# Antibody Fv design against Sporosarcina globispora isomaltosyltransferase

The target was isomaltosyltransferase (ctsY) from Sporosarcina globispora.

Target sequence: VEYEAEFGVQSGVSTNTNHAGYTGTGFVDGFETLGDNVAFDVSVKAAGTYTMKVRYSSGAGNGSRAIYVNNTKVTDLALPQTTSWDTWGTATFSVSLSTGLNTVKVSYDGTSSLGINFDNIAIV

Starting Fv: VH: QVQLQESGPGLVKPSETLSLTCTVSGFSITSYYVHWVRQAPGKGLEWLGVIWTSGRTDYNTPFTSRLTISVDTSKNQFSLKLSSVTAADTAVYYCAREWYGYSYAPFDYWGQGTLVTVSS VL: EIVLTQSPDFQSVTPKEKVTITCRASQSIGSNIHWYQQKPDQSPKLLIKRASQSISGIPSRFSGSGSGTDFTLTINSLEAEDAATYYCHQSYKWPLTFGQGTKLEIK

Modelled complex:
Amino acid sequence: VEYEAEFGVQSGVSTNTNHAGYTGTGFVDGFETLGDNVAFDVSVKAAGTYTMKVRYSSGAGNGSRAIYVNNTKVTDLALPQTTSWDTWGTATFSVSLSTGLNTVKVSYDGTSSLGINFDNIAIV
Amino acid sequence: QVQLQESGPGLVKPSETLSLTCTVSGFSITSYYVHWVRQAPGKGLEWLGVIWTSGRTDYNTPFTSRLTISVDTSKNQFSLKLSSVTAADTAVYYCAREWYGYSYAPFDYWGQGTLVTVSS
Amino acid sequence: EIVLTQSPDFQSVTPKEKVTITCRASQSIGSNIHWYQQKPDQSPKLLIKRASQSISGIPSRFSGSGSGTDFTLTINSLEAEDAATYYCHQSYKWPLTFGQGTKLEIK
Repeated sequence: VEYEAEFGVQSGVSTNTNHAGYTGTGFVDGFETLGDNVAFDVSVKAAGTYTMKVRYSSGAGNGSRAIYVNNTKVTDLALPQTTSWDTWGTATFSVSLSTGLNTVKVSYDGTSSLGINFDNIAIV
Repeated sequence: QVQLQESGPGLVKPSETLSLTCTVSGFSITSYYVHWVRQAPGKGLEWLGVIWTSGRTDYNTPFTSRLTISVDTSKNQFSLKLSSVTAADTAVYYCAREWYGYSYAPFDYWGQGTLVTVSS
Repeated sequence: EIVLTQSPDFQSVTPKEKVTITCRASQSIGSNIHWYQQKPDQSPKLLIKRASQSISGIPSRFSGSGSGTDFTLTINSLEAEDAATYYCHQSYKWPLTFGQGTKLEIK
């Protein structure tokens, strides 16, 4: 299941269209203040380990973003440099989710680095 | 070492096309974007436009019908053409590199600028 | 189009004094303001990014603050070499725009 960043609940960030190759109607940038994030309501039928895929662009260098599940930080996800700001990469990691509704956040916190453009997440 | 260098004719006749080249080195043109900015003598800075690696361009509103920005990746060169020039187009023209390549980025490196005078 | 209005247009300043320059955006732009210094016959030089973030190689006397619509560049102890024109620049929304400039002169 895919969740477009521009349709997530945005806090301190904004939707933009000034770089090519995003899915849906745009991407999210503006992660600049601690706590800036995009949140998604992710519902699963069974508790377990799922694969989370983050589609992003990081044209100037290797970036990172913190991932929170139900207000608990679960990782600092590495977002390796992409070949350009119009080129999108996918970062993949395993995430534990509870039965039913989970709040998943892609967040800029004290361990996050660089500007990145955030397109979507997928939970598989 | 990051470098940008503008070049082109310093004098252009009214109604003709102004044509400039920005040659870059020290960074990957697929990871950073180069913008054009101009400054009329004694005046402030005016953003002209940008080209992305896809070939898409965005231009400042007054220039959409007269401005063409292009890139030759084999030569590490960006080109600017401004058609139908008038004396109001007399300015120093800069190319400038966008930091990180997203919409909140500043211009971290600038060329030295080249003066173009539009005069008969 | 987002209009950036700087204040003052000109300021005659004494070395070692604290100098503030303001930039007001016509709509909220978060922290998407950048500051440049331009000395006569030179290209602009980036001083501060994203309202308050420092740039390597820029003296620590330069600082920035603000968010939303009101932003300030501060020179904490002015030096003679700081005589220049200062511009704010927003990269929040197309078209990109600059403030009209603030010229600082010594004395």

Nothing here was measured: all structures and binding effects were computational predictions.

## The heavy- and light-chain loops

Swapped into the starting Fv, heavy p.Arg56Tyr and light p.Ser31Asp (numbered sequentially along each chain) did not alter its poor predicted binding. The swaps removed a positive charge from CDR-H2 and added a negative one to CDR-L1. Neither Fv could be placed reliably on the target, so the start remained the incumbent, the best design so far.

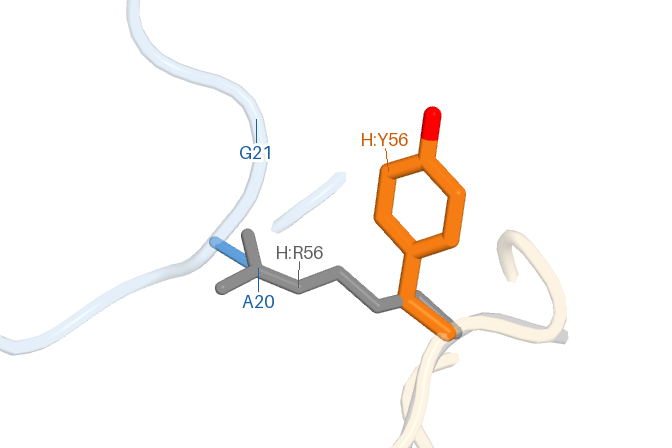
Heavy p.Arg56Tyr near target Ala20 and Gly21, with the old binder overlaid on the new pose (old side chain gray, new orange, target blue). The close-ups each come from a single predicted structure, whose polar contacts are dashed; some don't hold up in repeat predictions, and the text doesn't count them.

Relative to the incumbent, heavy p.Tyr32Lys with heavy p.Gly101Phe seemed to leave modelled complex formation just as poor. A cation in CDR-H1 and an aromatic ring in CDR-H3 still produced no credible binding mode, and neither was kept.

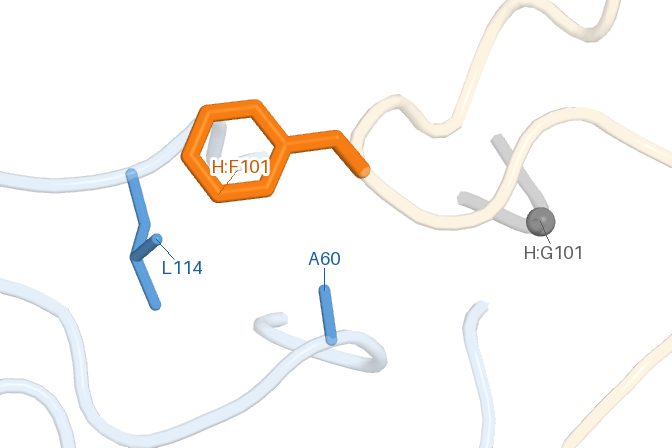
Heavy p.Gly101Phe near target Ala60 and Leu114, with the old binder overlaid on the new pose.

For heavy p.Ser54Thr with heavy p.Ala105Gly, the prediction was greatly improved binding. A defined complex emerged, in which heavy Thr54 of CDR-H2 hydrogen-bonded to target Gln81 and rested against it. Heavy Gly105 had no lasting target contact, but losing a methyl group may have let CDR-H3 adopt a better-fitting shape. This comparison could not divide the credit, and both swaps entered the new incumbent.

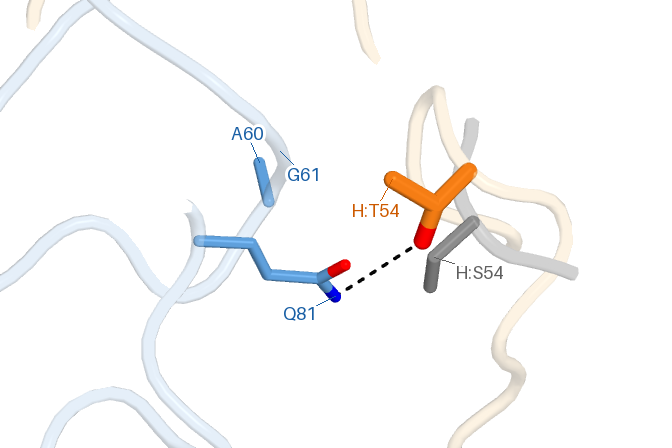
Heavy p.Ser54Thr near target Ala60, Gly61 and Gln81, with the old binder overlaid on the new pose.

## CDR-H2 and the surrounding loops

The main point about heavy p.Thr30Tyr with heavy p.Thr54Ser was that the pair greatly weakened the predicted interaction. Heavy Thr30 in CDR-H1 had grazed target Leu114, and heavy Thr54 had engaged target Gln81, but the mutant had no dependable placement. A bulky tyrosine may have crowded the edge of the interface, although its effect was not isolated.

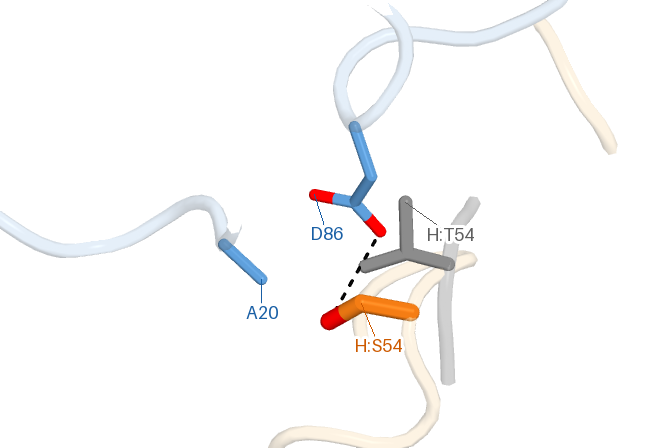
Heavy p.Thr54Ser near target Ala20 and Asp86, with the old binder overlaid on the new pose.

Introduced into the incumbent, heavy p.Thr54Ser with light p.Asn32Asp and p.Ile33Leu left predicted binding about the same. Heavy Ser54 gave up threonine's packing against target Gln81 but kept the hydrogen bond, and gained bonds to the backbone of target Ala60. In CDR-L1, light Asp32 bonded to target Asn16 as asparagine had, while light residue 33 made no persistent contact in either form. Serine was thus compatible with the modelled complex, but the incumbent stayed.

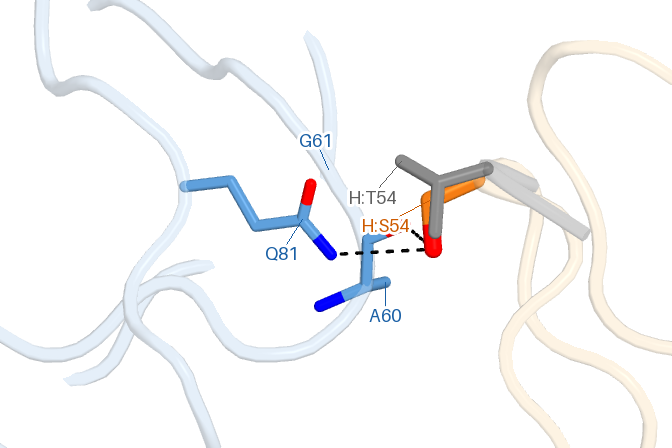
Heavy p.Thr54Ser beside target Ala60, Gly61 and Gln81.

Compared with the incumbent, heavy p.Tyr33Met with light p.Lys49Arg and p.Arg50Asn seemed to strongly disfavor modelled complex formation. Heavy Tyr33 in CDR-H1 had lain against target Ala60, and light framework Lys49 had brushed target Glu32. Light Arg50 in CDR-L2 had hydrogen-bonded to target Ser14 and formed a salt bridge with target Asp29. A short, neutral asparagine cannot replace that bridge, and methionine lacks tyrosine's flat ring. Either loss might explain why no reliable complex remained.

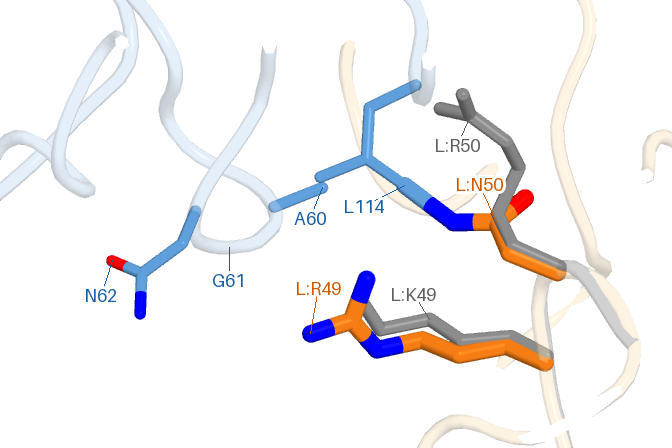
Light p.Arg50Asn and p.Lys49Arg near target Ala60, Gly61, Asn62 and Leu114, with the old binder overlaid on the new pose.

For heavy p.Thr54Ser with light p.Gly30Ser and p.Ile33Leu, the computed result was improved binding. Heavy Ser54 again traded packing against target Gln81 for bonds to the target Ala60 backbone, while still bonding to the glutamine. Its smaller side chain may have allowed a closer approach. Light Ser30 just reached target Thr17, unlike glycine, and light Leu33 still had no regular partner. Although heavy Ser103 lost a hydrogen bond to target His19, this mutant became the incumbent.

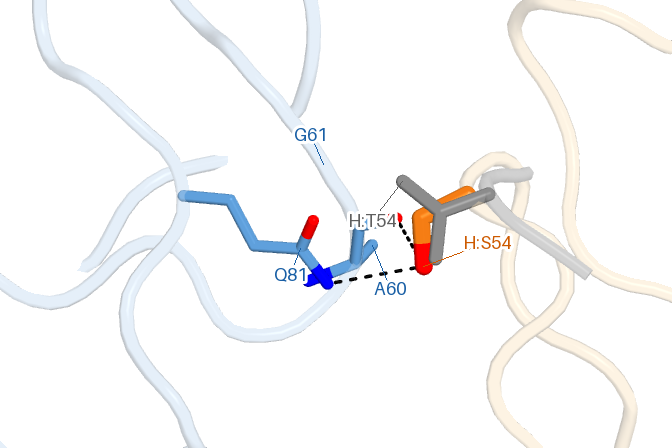
Heavy p.Thr54Ser with target Ala60, Gly61 and Gln81.

## The CDR-L1 and CDR-L3 edge

The finding for light p.Ser30Gly, p.Leu33Ile and p.Lys93Asn was that they left the predicted interaction essentially alone. Target Thr17 lost its faint contact with light Ser30 and its packing with light Tyr92. Light residues 33 and 93, the latter in CDR-L3, had no stable target contact before or after. Contact with target Thr17 therefore appeared to matter little, and the incumbent was retained.

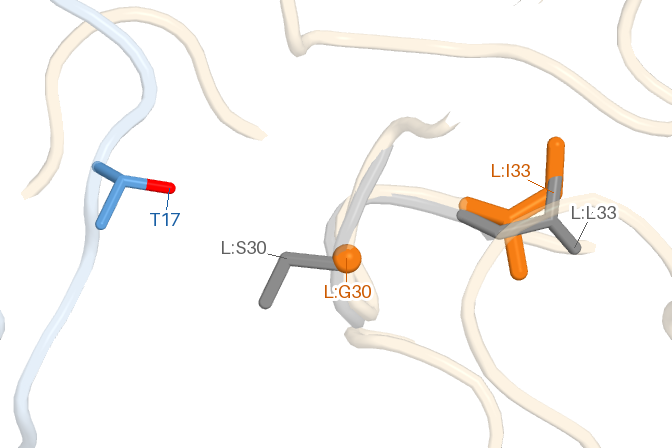
Light p.Ser30Gly and p.Leu33Ile near target Thr17.

Placed in the incumbent, light p.Ser30Lys, p.Lys93Ser and p.Trp94Arg severely impaired predicted binding. Of the replaced residues, only light Ser30 had even a marginal hold on the target, at Thr17, yet the mutant lost any clear binding mode. The old contacts did not explain so large an effect.

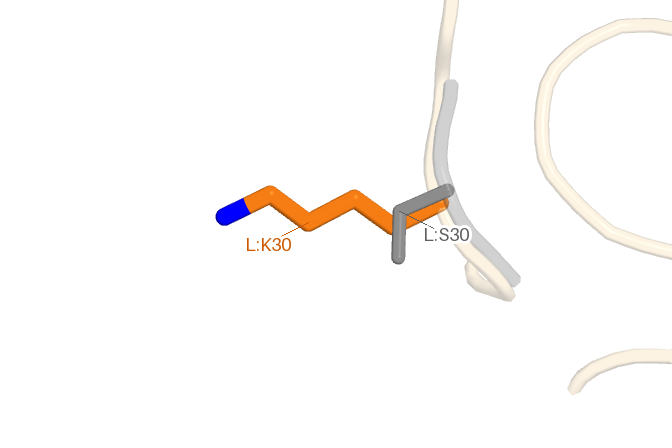
Light p.Ser30Lys, with the old binder overlaid on the new pose and no target residue near enough to draw.

## The surfaces facing target Ala60 and Asn18

Against the incumbent, heavy p.Thr30Phe, p.Tyr33Ser, p.Trp52Val and p.Tyr104Ile seemed to make modelled complex formation far less favorable. Heavy Tyr33 and Trp52 had both pressed against target Ala60, with the CDR-H2 tryptophan also meeting target Trp85. Heavy Tyr104 in CDR-H3 had leaned on target His19 and made backbone hydrogen bonds to target Asn18 and His19. Removing these rings probably stripped away needed packing surface, while phenylalanine added bulk where heavy Thr30 had skimmed target Leu114. The mutant could not be positioned with confidence.

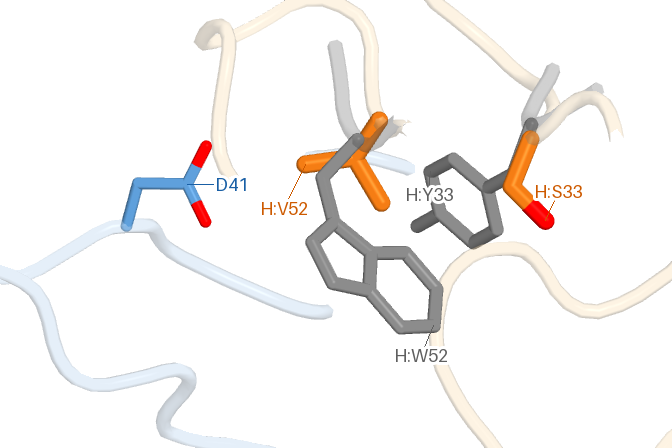
Heavy p.Trp52Val and p.Tyr33Ser near target Asp41, with the old binder overlaid on the new pose.

For heavy p.Ser31Val, p.Thr53Leu and p.Ser54His with light p.Asn32His, the model returned greatly impaired binding. Heavy Ser31 had lightly touched target Leu114. Heavy Thr53 and Ser54 had bonded to the target Ala60 backbone, the serine also reaching target Gln81. Light Asn32 had bonded to target Asn16 and nestled against target Asn18. Larger side chains plausibly disrupted these close polar fits, but no trustworthy complex was left to show which mattered.

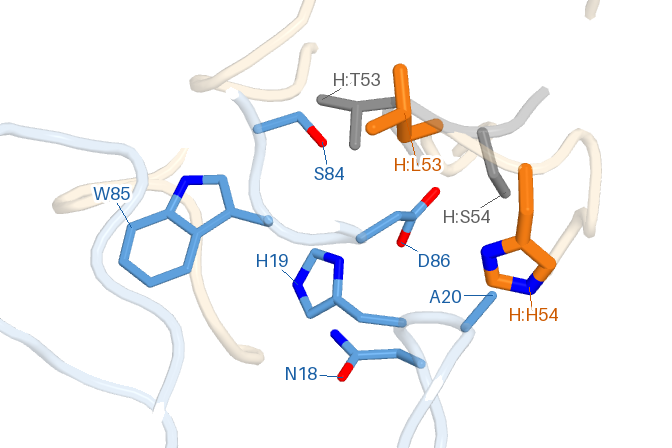
Heavy p.Ser54His and p.Thr53Leu near target Asn18 to Ala20 and Ser84 to Asp86, with the old binder overlaid on the new pose.

## Heavy position 56 and its target neighbors

The thing to know about heavy p.Arg56Gln with light p.Ser30Gly, p.Lys93Ser and p.Trp94Arg was that the set slightly strengthened the predicted interaction. Heavy Arg56 had bonded to the backbone of target Gly59, whereas glutamine bonded to target Gln81, a reasonable pairing because amides both donate and accept hydrogen bonds. Light Arg94 brushed target Asp86, light Ser93 found no steady partner, and target Thr17 lost its contacts with light residues 30 and 92.

All four swaps passed into the incumbent. The same CDR-L3 pair had fared badly alongside light Lys30, which cast suspicion on that lysine, although heavy Gln56 might have compensated here.

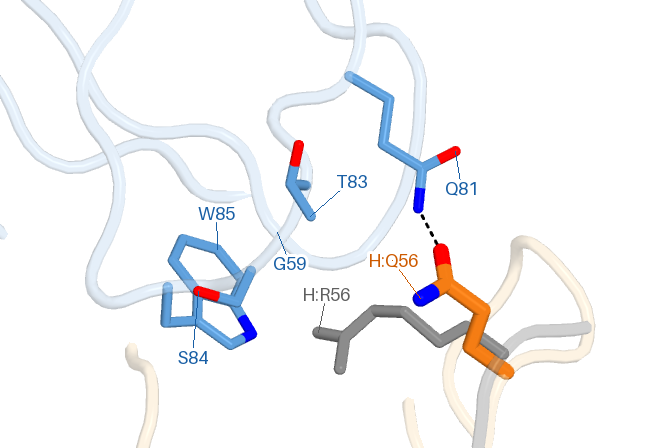
Heavy p.Arg56Gln among target Gly59, Gln81, Thr83, Ser84 and Trp85.

Swapped into this incumbent, heavy p.Gln56Arg and light p.Asn32Asp impaired predicted binding. Arginine returned to the target Gly59 backbone, giving up the bond to target Gln81. Light Asp32 kept the bond to target Asn16 but no longer packed against target Asn18, which also lost its backbone hydrogen bond with heavy Tyr104. A new bond from light Tyr92 to the target Thr17 backbone apparently did not make up the difference. Either swap could have contributed, though the aspartate had appeared earlier in a neutral mutant.

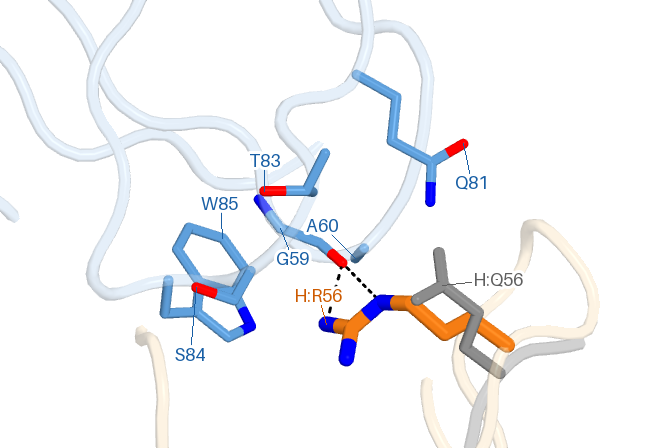
Heavy p.Gln56Arg among target Gly59, Ala60, Gln81 and Thr83 to Trp85.

Relative to the incumbent, heavy p.Val34Met with heavy p.Gln56Arg probably disfavored modelled complex formation. Heavy residue 34 in CDR-H1 made no sustained target contact in either form. Arginine again exchanged target Gln81 for the backbone of target Gly59, this time also packing against that glycine. The repeated pattern suggested a preference for glutamine, though it was never tested alone, and neither swap was kept.

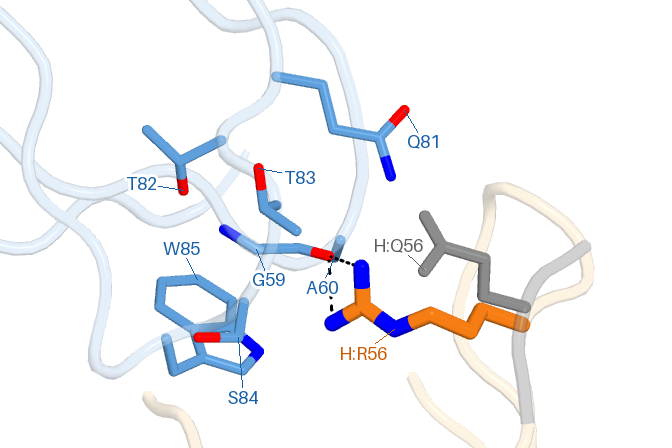
Heavy p.Gln56Arg among target Gly59, Ala60 and Gln81 to Trp85.

## The interface as a whole

The overall best design carried heavy p.Arg56Gln and p.Ala105Gly with light p.Ile33Leu, p.Lys93Ser and p.Trp94Arg. It was predicted to bind far better than the start, with moderate confidence in its interface.

Final Fv: VH: QVQLQESGPGLVKPSETLSLTCTVSGFSITSYYVHWVRQAPGKGLEWLGVIWTSGQTDYNTPFTSRLTISVDTSKNQFSLKLSSVTAADTAVYYCAREWYGYSYGPFDYWGQGTLVTVSS VL: EIVLTQSPDFQSVTPKEKVTITCRASQSIGSNLHWYQQKPDQSPKLLIKRASQSISGIPSRFSGSGSGTDFTLTINSLEAEDAATYYCHQSYSRPLTFGQGTKLEIK

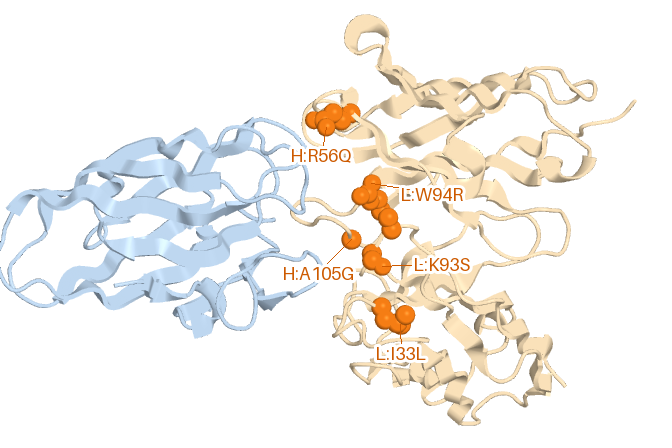
The final complex, with the target pale blue, the binder pale orange and side chains that differ from the start as orange spheres.

The predictions favored an aromatic CDR-H3. Heavy Trp99, Tyr100 and Tyr102 gathered around target Glu32, with heavy Tyr100 also engaging target Tyr108 and Leu114. Heavy Gly101 bonded backbone to backbone with target Gly30, while heavy Ser103 and Tyr104 between them met target Asn18, His19 and Trp85. Heavy Gly105 was present in every well-defined complex, suggesting an indirect role in loop shape.

Around target Ala60 and Gln81, the models favored rings at heavy 33 and 52, small hydroxyl side chains at heavy 53 and 54, and probably glutamine at heavy 56. On the light chain, they favored Arg50 opposite target Asp29 and Asn32 beside target Asn16 and Asn18, with light Ser91 and Tyr92 also holding target Asn18.

The changes to avoid, all inferred from combined swaps, were stripping the contacting rings, enlarging heavy 53 and 54, neutralizing light Arg50, and putting a large side chain at position 30 of either chain.